# Side-chain preferences of a minibinder against a Paenibacillus DUF3887 protein

An arginine projects from a helix of the target, a DUF3887 domain-containing protein from Paenibacillus, into a cluster of aromatic, aliphatic and acidic side chains on a 71-residue minibinder. All structures and outcomes described here come from computational prediction and assessment of the interface, not from measurement.

Target sequence: MYRRATLGALLSMMLLVSACTAKEEPRSEGTALGEQMDYSKSGANRTMNAYEESMVEAVNKNRFSLVEGLLDPDGPLYRQQESLVRRLSSKNIKEKLIRYQIMNIQKMNGNYKFYIIEKIGVYYPDGRVDMNEYEWIYTVTEDAGTGQTKVYSIERWV

Starting binder sequence: QSLSFSAFDGLTLEQLEELMEEARKEFGEEEAENIDFFLSDDDDDDFSDEDEAAIIRFALLQFLSRRPSSQ

Predicted starting complex, target first:
Amino acid sequence: MYRRATLGALLSMMLLVSACTAKEEPRSEGTALGEQMDYSKSGANRTMNAYEESMVEAVNKNRFSLVEGLLDPDGPLYRQQESLVRRLSSKNIKEKLIRYQIMNIQKMNGNYKFYIIEKIGVYYPDGRVDMNEYEWIYTVTEDAGTGQTKVYSIERWV
Amino acid sequence: QSLSFSAFDGLTLEQLEELMEEARKEFGEEEAENIDFFLSDDDDDDFSDEDEAAIIRFALLQFLSRRPSSQ
Repeated sequence: MYRRATLGALLSMMLLVSACTAKEEPRSEGTALGEQMDYSKSGANRTMNAYEESMVEAVNKNRFSLVEGLLDPDGPLYRQQESLVRRLSSKNIKEKLIRYQIMNIQKMNGNYKFYIIEKIGVYYPDGRVDMNEYEWIYTVTEDAGTGQTKVYSIERWV
Repeated sequence: QSLSFSAFDGLTLEQLEELMEEARKEFGEEEAENIDFFLSDDDDDDFSDEDEAAIIRFALLQFLSRRPSSQ
């Protein structure tokens, strides 16, 4: 039972990637899957990658400004990350982005949803190290007038 | 388009603290120590109730989104 539930979560991730292994090389569907999911050249994708690459530095240097411009000021993630940077800095907790992988990008109602696996090392001042892997959905908004994209929110994979 | 992705949106700080206390019962000992350290109040910090709520919401979200340990 427990192994099945754990494997089910991993299989869901593997099914997204396995769409590329078992039947994911479907040239007849590859166009639909790849092109509908191929937002790799979008401004949203550039913003999402910049966020992933800047957030840990913002934490470690206590400089929210390094990531502030990538966050939608009207979204819940902006305040959450601003508070988080201050809290981690005040506790002298450091982070290391070990890796991240964008597993899927969907466009829904004018916004982009990024399905990302992140592995983060968390370093405590007493020398403890905690290695965590997370499955996230990030929402990236796009301003209709300017085309600017901002990371808006984060939620759990379901 | 308003996208509501916060399972804990609209909860007061007190309600979030109660949820964290319940969630804490599911932590391993080391995880509980790490979370307690992260959430502990410091006398010299200028964190508003709104800031504390945001931090607790994120901690809860991380707990729910963390992949189970395979060790």

That arginine, target R87, meets binder F38, F47, E52 and I55. Elsewhere, the binder's third helix and the loop after it lie against the target strands bearing E133, W136 and R156. Each variant is made from the best design so far, and mutations always refer to the binder.

(1) F37Y adds a hydroxyl to a ring in the second helix that rests against target K91, I93, Y124 and P125. The variant is predicted to behave as an improved binder, and it replaces the starting design. The tyrosine keeps these neighbours and forms a hydrogen bond to the backbone of target K91. The benefit probably comes from adding a polar anchor without giving up aromatic packing.

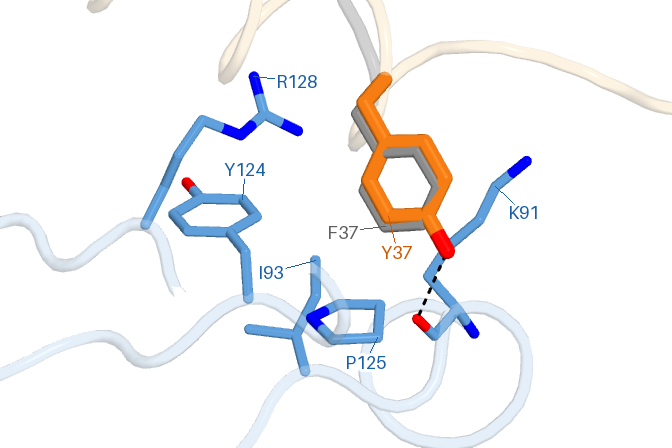
Mutation F37Y, with the old side chain in gray, the new in orange, and target K91, I93, Y124 and P125 in blue. Dashes in these pictures mark polar contacts in a single prediction; a bond that most other predictions lack is treated as absent in the text.

(2) F5L, E33A and F58W alter a loop residue lying on target P76 and Q80, a second-helix glutamate paired with target R128, and a third-helix ring against target Q80 and L84. The complex is predicted to bind more tightly than that of the best design so far, and all three mutations are kept. The leucine meets target L77, Q80 and I154, the alanine gives up the salt bridge, and the tryptophan adds target Q81 and I154. The larger indole may better span the gap between the target's helix and strand, although its contribution is not isolated.

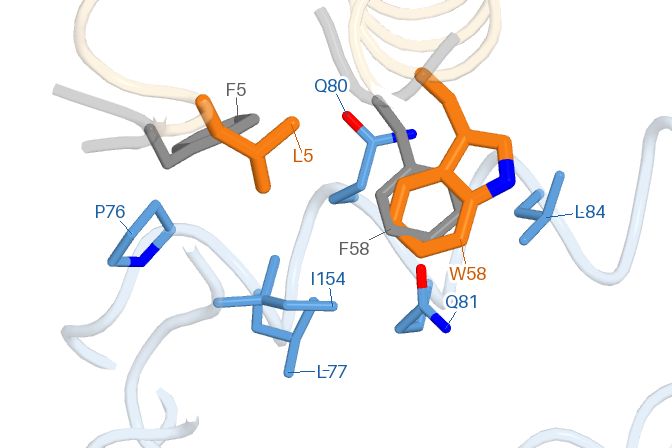
Mutations F58W and F5L with target P76, L77, Q80, Q81, L84 and I154.

(3) E30Y changes a second-helix residue that grazes target R128, while R67H replaces a loop arginine that forms salt bridges with target E133 and E135 and a backbone hydrogen bond with the former. Relative to the best design so far, the pair greatly weakens the predicted association and is discarded. The binder can no longer be placed reliably, so no contacts are available to show which mutation is responsible.

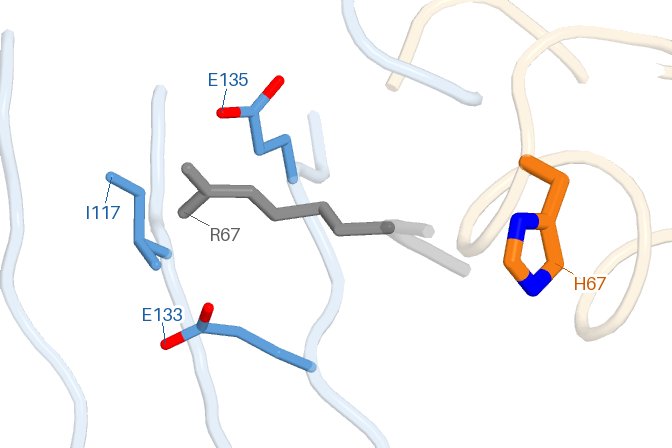
Mutation R67H, overlaid on the earlier pose, with target I117, E133 and E135.

(4) E18D, E22R and A23E all fall in the first helix, where position 18 has no stable partner, position 22 brushes target R4 and A5, and position 23 brushes target L7. The predicted strength of binding persists at about the same level, and the variant is not adopted. The pose shifts and none of the new side chains holds a contact, suggesting that these positions contribute little.

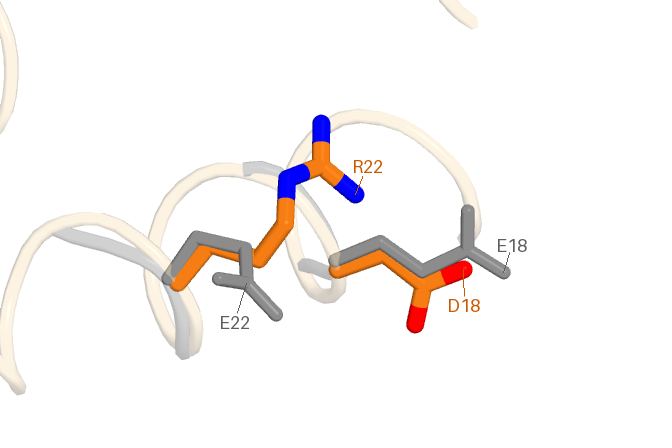
Mutations E22R and E18D, with no target residue near enough to be drawn.

(5) R57L replaces a third-helix arginine at the fringe of target Q80, and R67N replaces the loop arginine paired with target E133 and E135. Against the best design so far, the predicted binding outcome is a wash, and neither is retained. The leucine remains marginal, while the asparagine loses the salt bridges but keeps the backbone hydrogen bond to target E133. Main-chain pairing may therefore matter more here than charge.

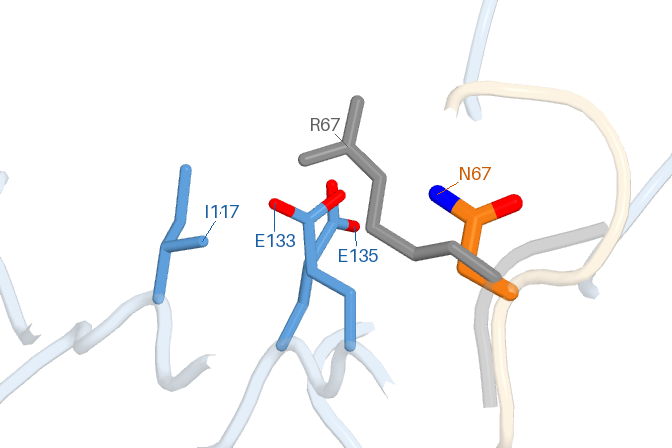
Mutation R67N with target I117, E133 and E135.

(6) D51Q puts a longer, neutral amide in place of a third-helix aspartate that makes a hydrogen bond with target S83 and a salt bridge with target R86. The mutation is predicted to strongly disfavor complex formation and is dropped. No dependable pose emerges. Glutamine cannot form the salt bridge, and its extra length may misplace the hydrogen bond, so the short carboxylate probably helps to position this helix.

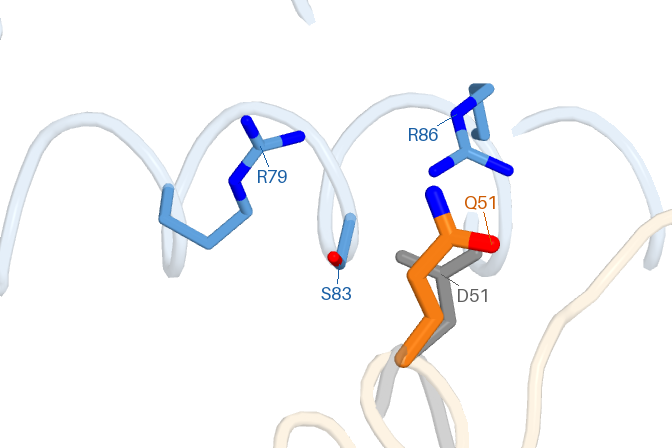
Mutation D51Q, overlaid on the earlier pose, with target R79, S83 and R86.

(7) F47Q removes a loop aromatic that lies against target R86 and R87. The variant is predicted to behave as a compromised binder, so phenylalanine stays. The glutamine forms a hydrogen bond to target R87, but the pose moves and binder R67 loses its salt bridge to target E133. Arginines offer flat guanidinium groups and aliphatic stems for a ring to cover, and a hydrogen bond apparently cannot replace that packing.

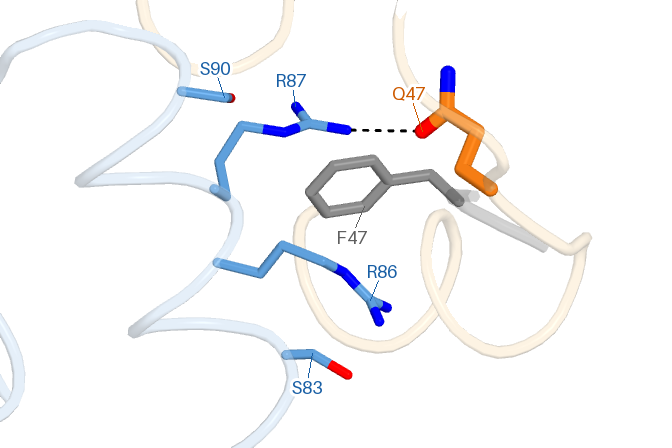
Mutation F47Q with target S83, R86, R87 and S90.

(8) E18I substitutes a branched hydrophobic residue for a first-helix glutamate with no lasting target contact. The modelled complex binds about as tightly as that of the best design so far, which is retained. The isoleucine also finds no partner, consistent with a position peripheral to the interface.

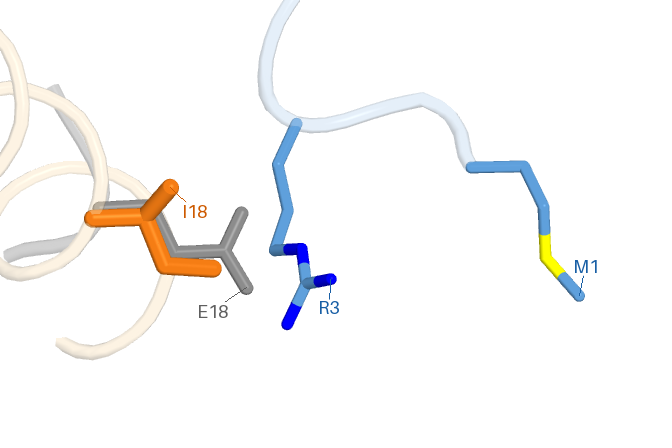
Mutation E18I with target M1 and R3.

(9) L3K changes a loop leucine that contacts target M14 and pairs backbone to backbone with target R156, and L39F enlarges a second-helix residue that skims target R87. Relative to the best design so far, the mutations sharply weaken the computed association and are rejected. The binder's placement becomes uncertain. A charge beside the methionine or crowding near the arginine could be responsible, but the two cannot be separated.

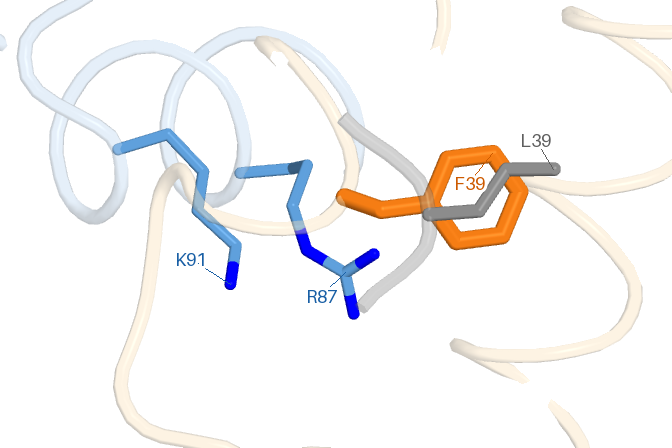
Mutation L39F, overlaid on the earlier pose, with target R87 and K91.

(10) I55E and F63L both lie in the third helix, where the isoleucine sits against target S83 and R87 and the phenylalanine has no consistent partner. The predicted strength of binding shrinks greatly, and neither is kept. The new glutamate forms a salt bridge with target R87, but binder E52 loses its own, and binder D51 loses its hydrogen bond to target S83. The leucine makes no stable contact. Another acid may simply compete with its neighbours, although F63L could also disturb the binder's fold.

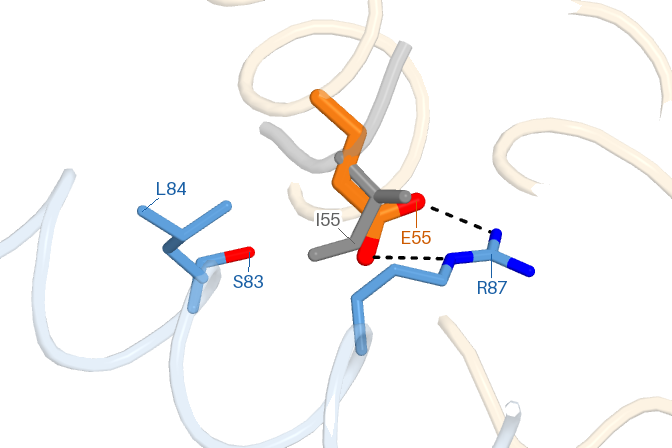
Mutation I55E with target S83, L84 and R87.

(11) L19K replaces a first-helix leucine resting on target L10 and M14, and R67K exchanges the basic residue facing target E133 and E135. Compared with the best design so far, the computed binding outcome is neither gain nor loss, and the variant is set aside. In a shifted pose, binder K19 disengages, while binder K67 keeps the backbone bond to target E133 and the salt bridge to target E135. The leucine's packing seems dispensable, though new hydrogen bonds from the binder's N-terminus to target R156 may compensate.

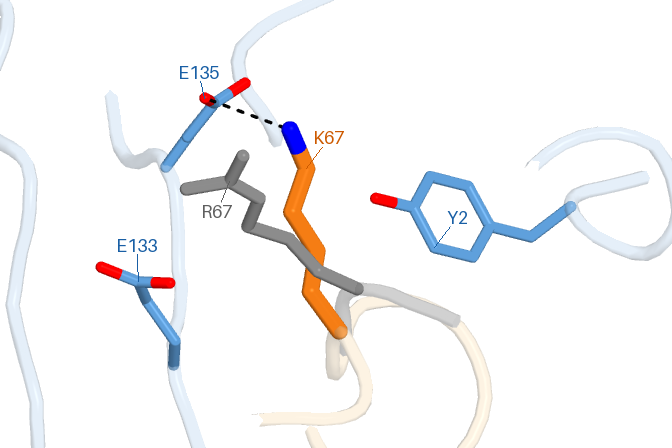
Mutation R67K with target Y2, E133 and E135.

(12) S4V, L19I and D41E alter a loop serine against target E155, the leucine on target L10 and M14, and a loop aspartate just reaching target K91. Together they are expected to disfavor complex formation, and they are not carried forward. The valine only grazes target R156, the isoleucine disengages, and the glutamate lightly touches target R87 and K91. As the pose shifts, binder L3 loses its backbone bond to target R156. The neighbouring branched valine is a plausible cause, but it is not tested alone.

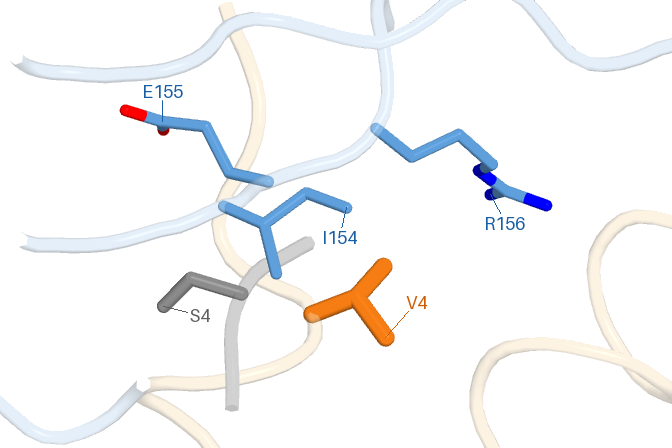
Mutation S4V with target I154, E155 and R156.

(13) Y37K replaces the second-helix tyrosine that bonds to the backbone of target K91 and nestles among target I93, Y124 and P125. In the prediction, the variant behaves as a poorer binder, and tyrosine is retained. The lysine still contacts target Y124 and gains a salt bridge to target D126, but abandons the other partners. An ion pair on a flexible chain appears to be worth less here than a fitted ring.

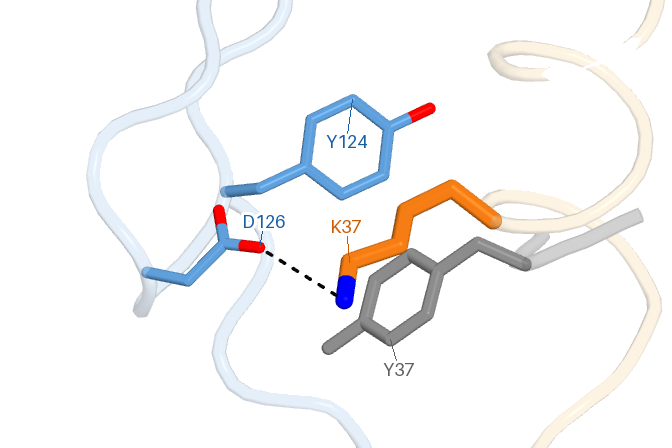
Mutation Y37K with target Y124 and D126.

(14) S2N and S69K modify loops at opposite ends of the binder, where S2 forms hydrogen bonds with target S18 and E155 and binder S69 has no regular partner. The complex is predicted to bind more tightly than that of the best design so far, and both mutations are adopted. The asparagine keeps a hydrogen bond to target E155 and adds packing against target R156. The lysine reaches target D130 with a salt bridge and the backbone of target M131 with a hydrogen bond. Either or both may help by fastening the binder's ends to the target's strands.

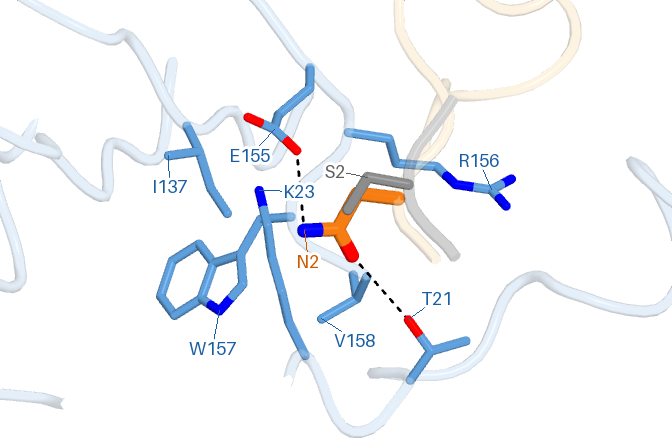
Mutation S2N with target T21, E155, R156, W157 and V158.

(15) Q15E changes a first-helix residue in slight contact with target L7, and L61F enlarges a third-helix leucine lying on target W136. Relative to the best design so far, the pair weakens the modelled association and is discarded. The glutamate forms a salt bridge with target R3, and the phenylalanine spreads over target W136, I154, E155 and R156, while binder Q62 loses its hydrogen bond to target Y134. The ring may displace its helix, but the contacts do not clearly explain the result.

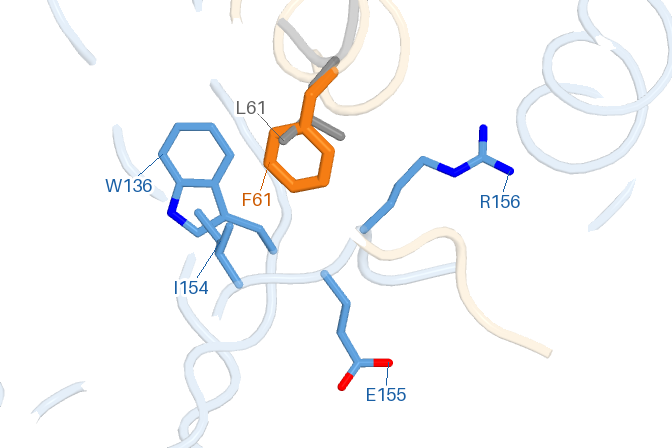
Mutation L61F with target W136, I154, E155 and R156.

(16) L11Y introduces an aromatic at a binder loop position that only brushes target L10. The predicted strength of binding persists essentially unchanged, and the mutation is not taken up. The tyrosine forms no stable contact, so its extra surface probably goes unused.

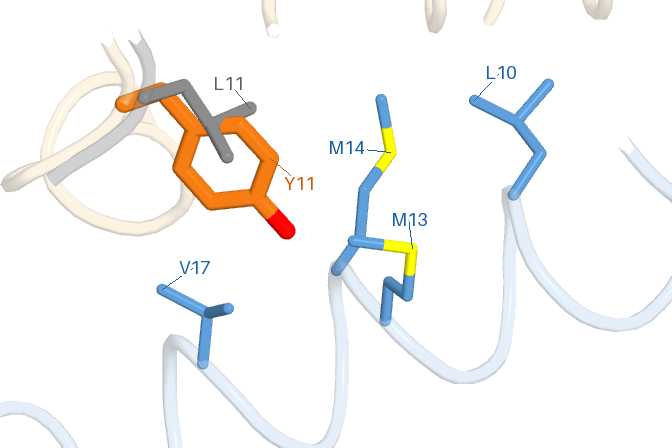
Mutation L11Y with target L10, M13, M14 and V17.

(17) L11Y, at the same position near target L10, is now combined with D45V, which replaces a loop aspartate at the edge of target R87. Against the best design so far, the predicted binding outcome is a wash, and neither is kept. The tyrosine skims target M13, M14 and V17, and the valine settles against target S90. These contacts are presumably too peripheral to matter.

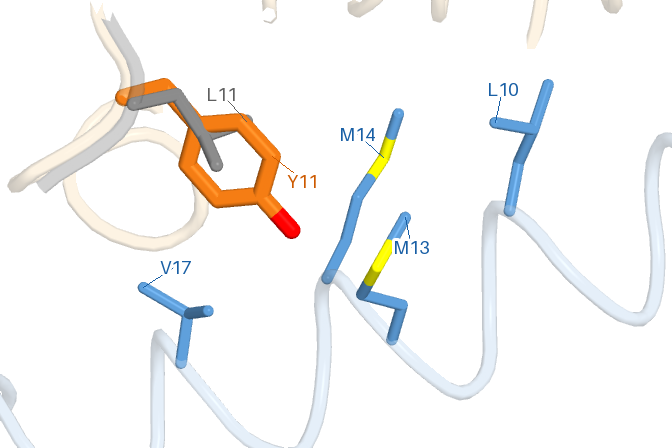
Mutation L11Y in the variant that also carries D45V, with target L10, M13, M14 and V17.

The best design overall is variant 14, which carries S2N, F5L, E33A, F37Y, F58W and S69K. It is predicted to bind far better than the starting design, and its interface is modelled with confidence.

Final binder sequence: QNLSLSAFDGLTLEQLEELMEEARKEFGEEEAANIDYFLSDDDDDDFSDEDEAAIIRWALLQFLSRRPKSQ

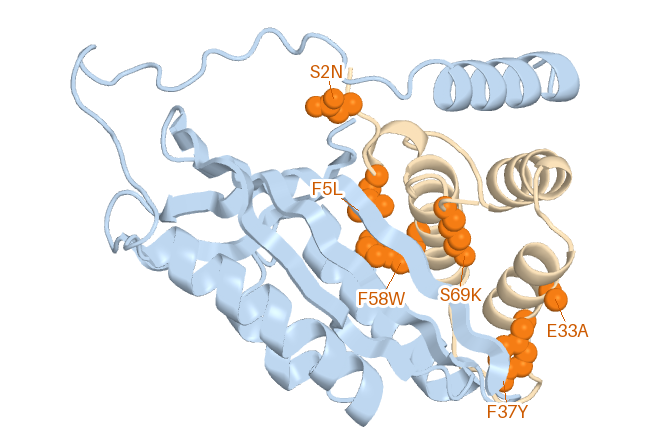
The whole final complex, with the target in pale blue, the binder in pale orange, and side chains that differ from the start as orange spheres.

Along the target helix from Q80 to K91, the predictions favor nonpolar packing secured by well-placed polar groups. Binder position 37 prefers tyrosine, whose ring covers target I93, Y124 and P125 while it bonds to the backbone of target K91. Binder F38, F47 and I55 surround target R87, and the binder's acids D51 and E52 pair with target R86 and R87. Tryptophan at 58 and leucine at 5, favored as a set with alanine at 33, link this helix to target I154.

Along the target's strands, the favored design keeps backbone pairing from binder positions 3 and 67 to target R156 and E133, holds leucine at 61 against target W136, and combines asparagine at 2 with lysine at 69. Binder position 67 accepts asparagine or lysine in the combinations tried, and changes at 11, 18, 22, 23, 45 and 57 make little difference. The predictions argue against trading the rings at 37 and 47 for flexible polar chains or replacing the aspartate at 51 with glutamine. Less certainly, because these mutations came with others, they also argue against charge at 3 or 55 and extra bulk at 39 or 61.